Student: Which surface of the target does this minibinder cover? The target is large ribosomal subunit protein uL24 from an Omnitrophica bacterium.

Target sequence: MLRIRKNDQVMVMAGKNKGKTGKIVRVLPKAGKAVVENINVMKKAVKKSDTYPQGGYVELEKPLSLSNLMLVDKKLNQPTRFTVKVLEDGGKIRIAKKSGETL

Starting binder: GELSDEELIRRIKELLENDDEDFEEMVKEFLELLKQMKSAEDAKKMIALGEQAIDEKDFEEAYHVLYDVLEELD

This is the structural model for those sequences.
């Protein structure tokens, strides 16, 4: 089980996007990165090609390093570390360290 | 014959769930399966961006772009 997953609310802790929050759109576990909605958005040129002869531009959320992301504690509205608790049925939940809330 | 879009989506999902596949080779195969879909005509801009990202060896960007295409076409 990944510690940070799709749909998690996260805050960026370093770099040019530091302090921004957003929802995880996709995790790239082999790269150790994730795409966060509306964060690290860059304009990317689409070159003319046989597939798309007219070319153009698109705005694209570029992946961010997971080491720079922290979960947001919904109750405290701040970034938090967490522990993983294994339930009796084998299920796992994440518990925010300060609030004790399930993440 | 030609594979249906439904069969191609199934194959793509199996490819993405295979933990033993090399990431770069997985992304290249992902692109090739998407391009075979009849509905790929509706996503030419983003498919072209995926092709471009692979050419630039930005496989993380290619994966993200191609996954967006899959979600639109599925």

Tutor: It covers strands, loops and a short helical turn. The target offers nonpolar side chains such as L28, V46, V58 and L60, among basic ones such as R26, K30, K33 and K44. The binder faces them mainly with its third and fourth helices. Every structure and outcome here is predicted, and none is measured. We compare each variant with the reference, the best design so far.

Student: What does D19E do, in a binder loop?

Tutor: The modelled interface is essentially unchanged. Aspartate and glutamate both just graze the target's K30, so the extra length finds no new partner. We keep the starting design.

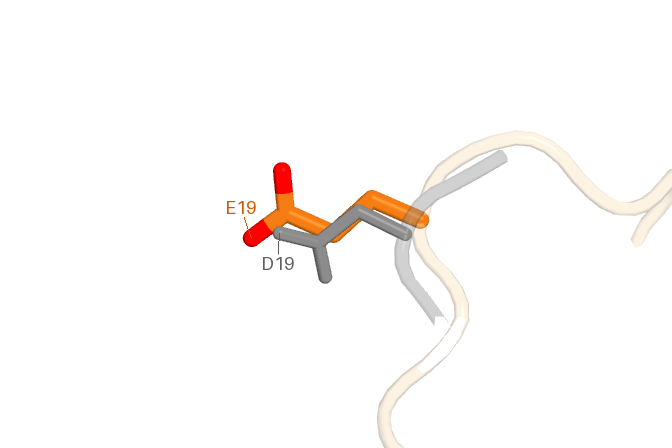
The binder's D19E, with no target residue near enough to draw; close-ups show old side chains in gray, new ones in orange and target residues in blue. Dashes in these pictures mark polar contacts in a single prediction; the text goes by what most predictions agree on, which may be fewer bonds.

Student: And E21M, in the same loop?

Tutor: Again the modelled interface holds steady. Acidic or nonpolar, this side chain only brushes the target's K30, which suggests its chemistry matters little. The substitution is not kept.

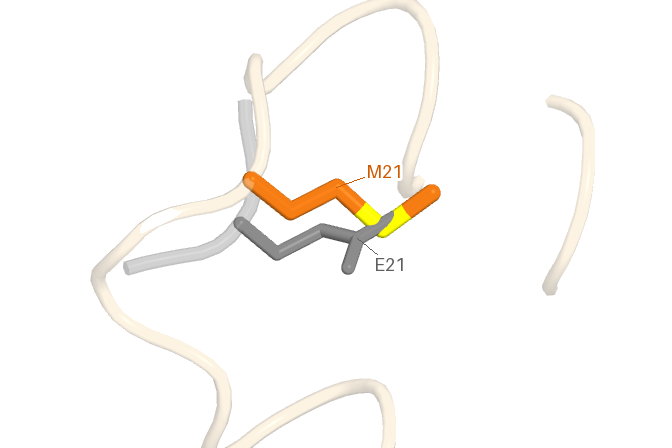
The binder's E21M, with no target residue within drawing range.

Student: What about K45Y, in the third helix?

Tutor: The modelled interface deteriorates sharply. The binder's K45 lies against the target's V46, Y52 and V58 and hydrogen-bonds to the backbone of Y57. With tyrosine, the binder cannot be placed reliably. A broad, rigid ring may not fit where a flexible chain does, so lysine stays.

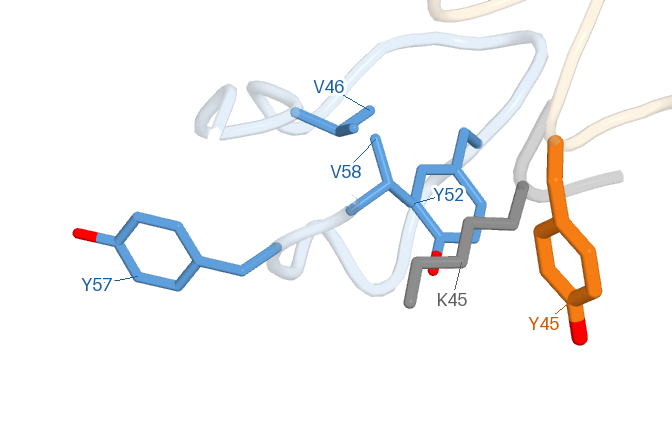
The binder's K45Y with target residues V46, Y52, Y57 and V58.

Student: How does A53F+Y67D fare?

Tutor: It brings a large deterioration in the modelled interface. In the reference, the binder's A53, in the third helix, has no lasting contact, while Y67, in the fourth, rests against the target's R26. The variant has no dependable placement, so I cannot say which substitution is responsible. The pair is set aside.

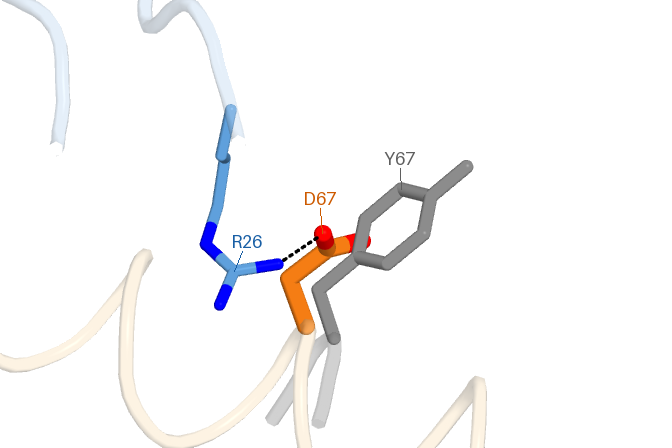
The binder's Y67D beside the target's R26.

Student: What happens with E72K, near the end of the fourth helix?

Tutor: The modelled interface stays about level. Neither side chain engages the target consistently, which probably explains why a charge reversal is tolerated. The reference stands.

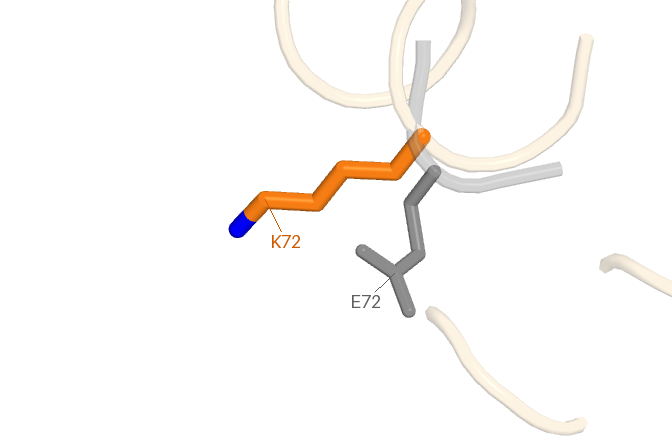
The binder's E72K, with no target residue close enough to show.

Student: And E60Q, early in that helix?

Tutor: The modelled interface deteriorates severely. The binder's E60 nestles against the target's A31 and K33 and forms a salt bridge with K33. Glutamine has nearly the same shape but no charge, and the variant's position on the target becomes uncertain. That points to a need for the negative charge, and we retain glutamate.

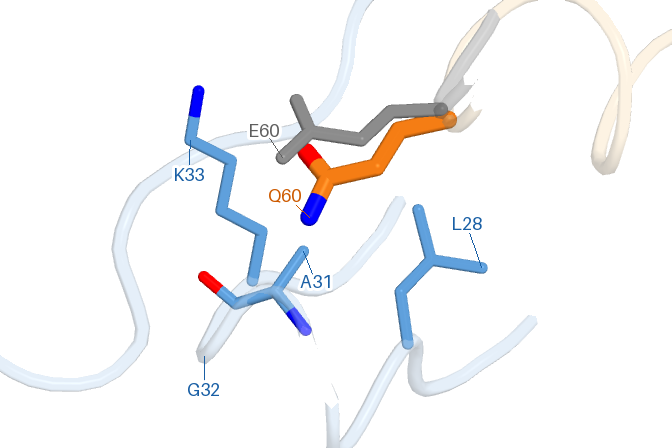
The binder's E60Q, overlaid on the reference pose, with target residues L28, A31, G32 and K33.

Student: What comes of K45A+E61D?

Tutor: Here the modelled interface deteriorates. Alanine at binder position 45 still touches the target's Y52 but gives up V46, V58 and the hydrogen bond to Y57. In the fourth helix, E61 pairs with the target's K44 and K62, whereas aspartate reaches only K62. The binder's M46 picks up the target's V58, but its E56 loses a salt bridge to K44. Either shortening could be costly, and neither is kept.

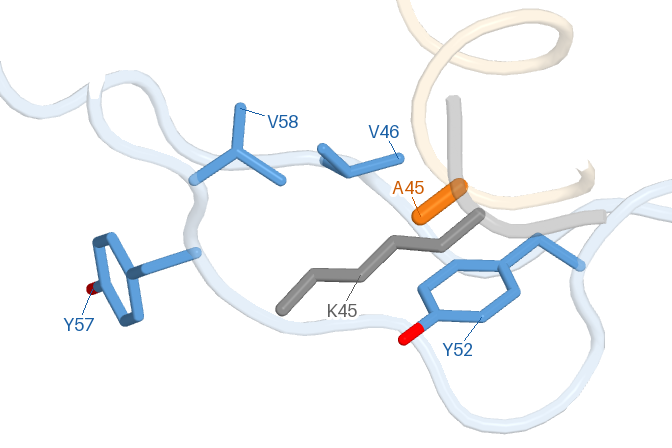
The binder's K45A with target residues V46, Y52, Y57 and V58.

Student: How about A48S+E60D?

Tutor: The modelled interface deteriorates with this pair too. The binder's A48, in the third helix, sits against the target's T51 and Y52. Serine keeps T51 and adds a hydrogen bond to the target's S49, but loses Y52. Aspartate at binder position 60 preserves the salt bridge to the target's K33 but loses A31. The lost nonpolar contacts may outweigh the new bond, though the two effects cannot be separated. We stay with the starting design.

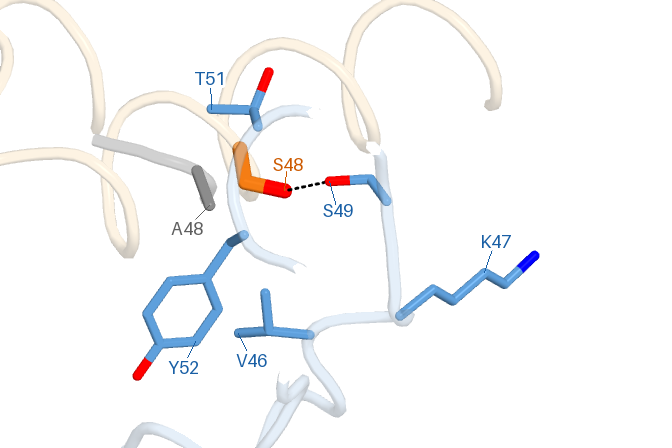
The binder's A48S with target residues V46, K47, S49, T51 and Y52.

Student: What does D68R do, in the fourth helix?

Tutor: The modelled interface improves. The binder's D68 forms a salt bridge with the target's R26, while arginine lies against R26, bringing like charges close. Elsewhere, the binder's D19 gains a salt bridge to the target's K30, and its Y63 meets K30 and hydrogen-bonds to that backbone. The binder's H64 loses the target's R26 and V35, and E56 loses K44.

Arginines can stack despite their charge, and the binder may settle a little differently, but the local contacts do not clearly explain the gain. This variant becomes the reference.

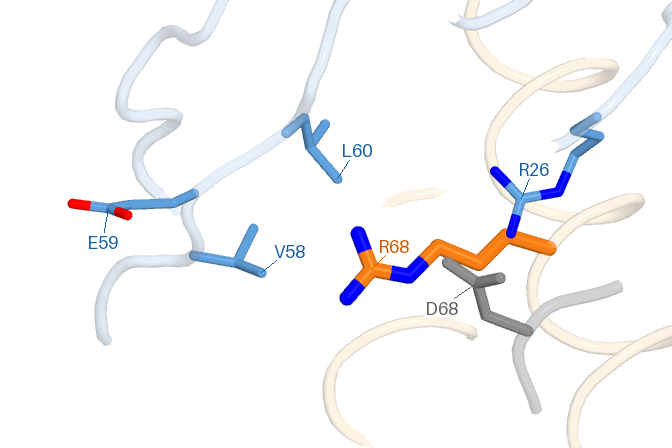
The binder's D68R with target residues R26, V58, E59 and L60.

Student: What about M46F+E51Y+E56H, all in the third helix?

Tutor: The modelled interface deteriorates greatly. The binder's M46 touches the target's V58 and L60, but phenylalanine keeps only V58. Tyrosine replaces E51's hydrogen bond to the target's T51 with a glancing contact, and histidine forfeits E56's salt bridge to the target's K47. The binder's K45 also loses its backbone hydrogen bond. Each substitution gives something up, so none can be singled out, and all are dropped.

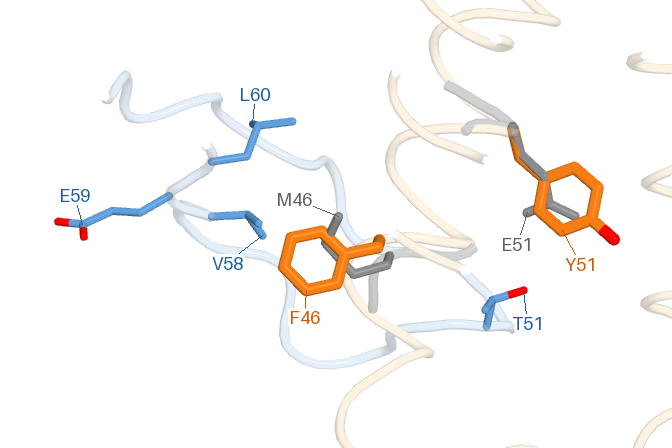
The binder's M46F and E51Y with target residues T51, V58, E59 and L60.

Student: And E61K+R68Q+E71L, in the fourth?

Tutor: A steep deterioration of the modelled interface follows. In the reference, the binder's E61 pairs with the target's K44, its R68 lies against the target's R26, and its E71 forms a salt bridge with R26. The variant finds no reliable arrangement. Removing acids and adding lysine opposite a basic surface is a plausible cause, though no substitution is isolated. The reference is unchanged.

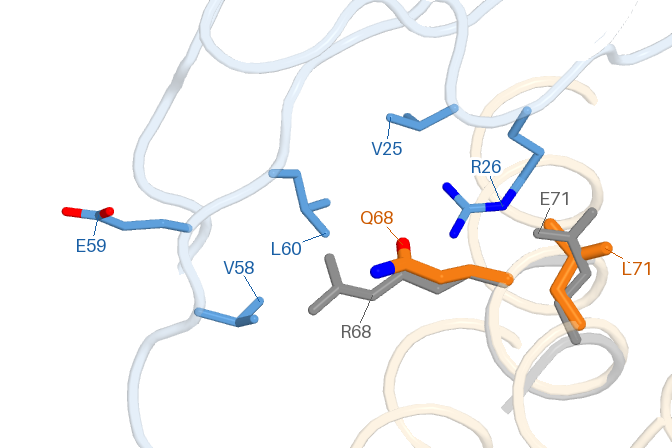
The binder's R68Q and E71L, overlaid on the reference pose, with target residues V25, R26, V58, E59 and L60.

Student: How does E41K+K45L+H64A turn out?

Tutor: This combination improves the modelled interface. Binder position 41, in the third helix, makes no regular contact before or after. Leucine at 45 gives up lysine's hydrogen bond to the target's Y57 but covers V46, Y52 and V58, the last of which lysine misses in the current reference. In the fourth helix, alanine at 64 keeps the target's P63 and releases L28.

Leucine may suit that nonpolar patch by reaching further than alanine with less bulk than tyrosine. Still, the credit belongs to the set, and all three carry forward.

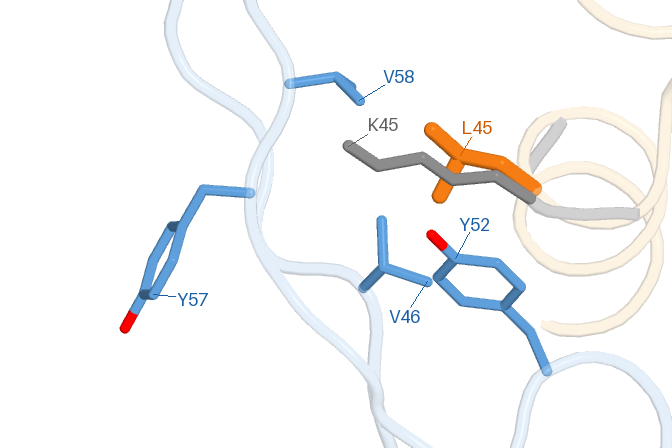
The binder's K45L with target residues V46, Y52, Y57 and V58.

Student: What does A53F+Y67D do on this reference?

Tutor: Now the modelled interface improves. Where the binder's A53 has no stable partner, phenylalanine reaches the target's M42, K44 and L60. Aspartate at binder position 67 loses tyrosine's contact with the target's P29, stays against R26 and L28, and adds a salt bridge to R26. The binder's E71 also gains one to the target's K6, while E56 loses its bridge to K47.

The same pair is very damaging in the starting design, so context matters. Perhaps an acid at 67 fits better beside the binder's R68 than beside D68, but the other intervening substitutions could contribute. This is the new reference.

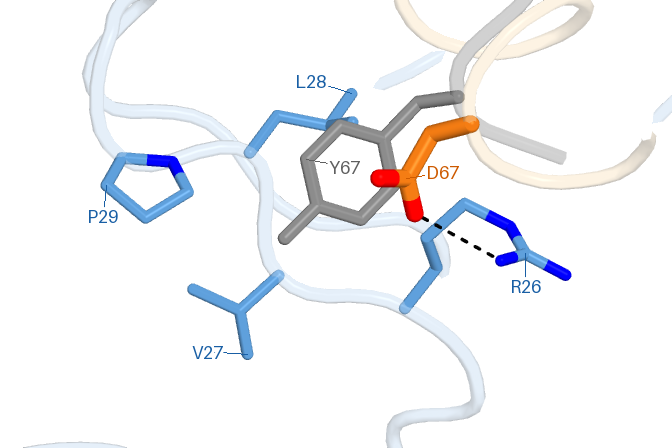
The binder's Y67D with target residues R26, V27, L28 and P29.

Student: What about Q52M, in the third helix?

Tutor: The modelled interface deteriorates heavily. The binder's Q52 hydrogen-bonds to the target's backbone at A45 and K47. Methionine lies against the target's K44, V46 and K47 but cannot supply those bonds. Extra nonpolar contact apparently does not make up for leaving backbone groups without a partner, so glutamine stays.

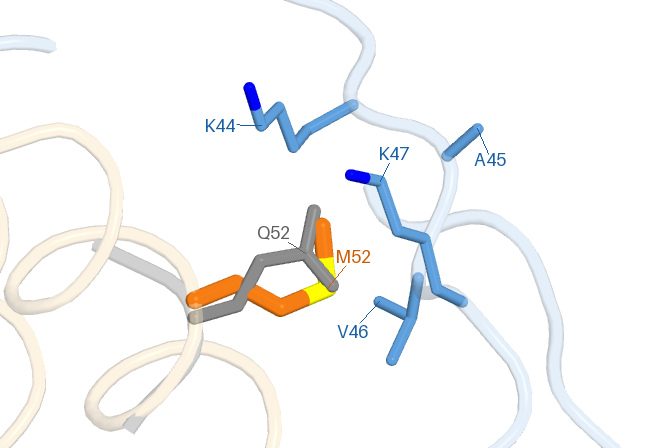
The binder's Q52M with target residues K44, A45, V46 and K47.

Student: And F23M, in the second helix?

Tutor: There is no appreciable change in the modelled interface. Methionine touches the target's K30 and A31 just as phenylalanine does, although the binder's D19 loses its salt bridge to K30. A ring seems unnecessary here, but with nothing gained we keep F23.

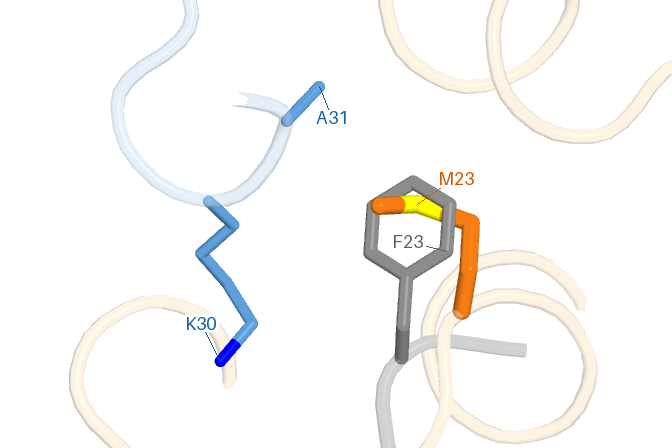
The binder's F23M with target residues K30 and A31.

Student: What does I47L do, in the third helix?

Tutor: It makes the modelled interface deteriorate. Both side chains only skim the target's T51. Elsewhere, the binder's A64 regains the target's P63, and its R68 comes near the like charge of the target's R26. These shifts do not clearly account for the result. Isoleucine stays.

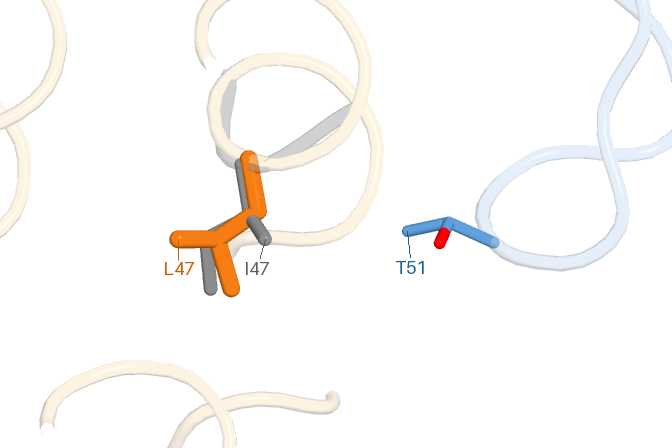
The binder's I47L beside the target's T51.

Student: Which design is best overall?

Tutor: The one carrying E41K+K45L+A53F+H64A+Y67D+D68R. Its modelled interface improves greatly on the start and is predicted with confidence.

Final binder: GELSDEELIRRIKELLENDDEDFEEMVKEFLELLKQMKSAKDAKLMIALGEQFIDEKDFEEAYAVLDRVLEELD

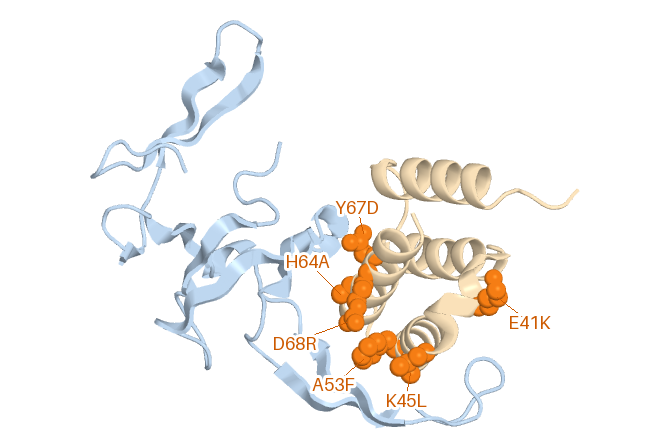
The final complex, with the target in pale blue, the binder in pale orange and side chains that differ from the start as orange spheres.

Student: So what does this target want from a binder?

Tutor: The predictions favor a third helix that combines nonpolar cover with backbone hydrogen bonds. The binder's L45 covers the target's V46, Y52 and V58, its small A48 fits against T51 and Y52, and its F53 reaches M42, K44 and L60. Glutamine at binder position 52 supplies the backbone bonds.

On the fourth helix, they favor acids opposite the target's basic residues: the binder's E60 for K33, D67 for R26, and E71 for K6 and R26. Binder position 68 is the exception, preferring arginine to aspartate beside the target's R26. Of these choices, Q52, E60 and R68 have support from single substitutions, while L45, F53 and D67 help only as parts of sets, the last two depending on context.

The predictions argue against tyrosine at binder position 45, leucine at 47, methionine at 52, removing the charge at 60, and stripping several acids from the contact face together.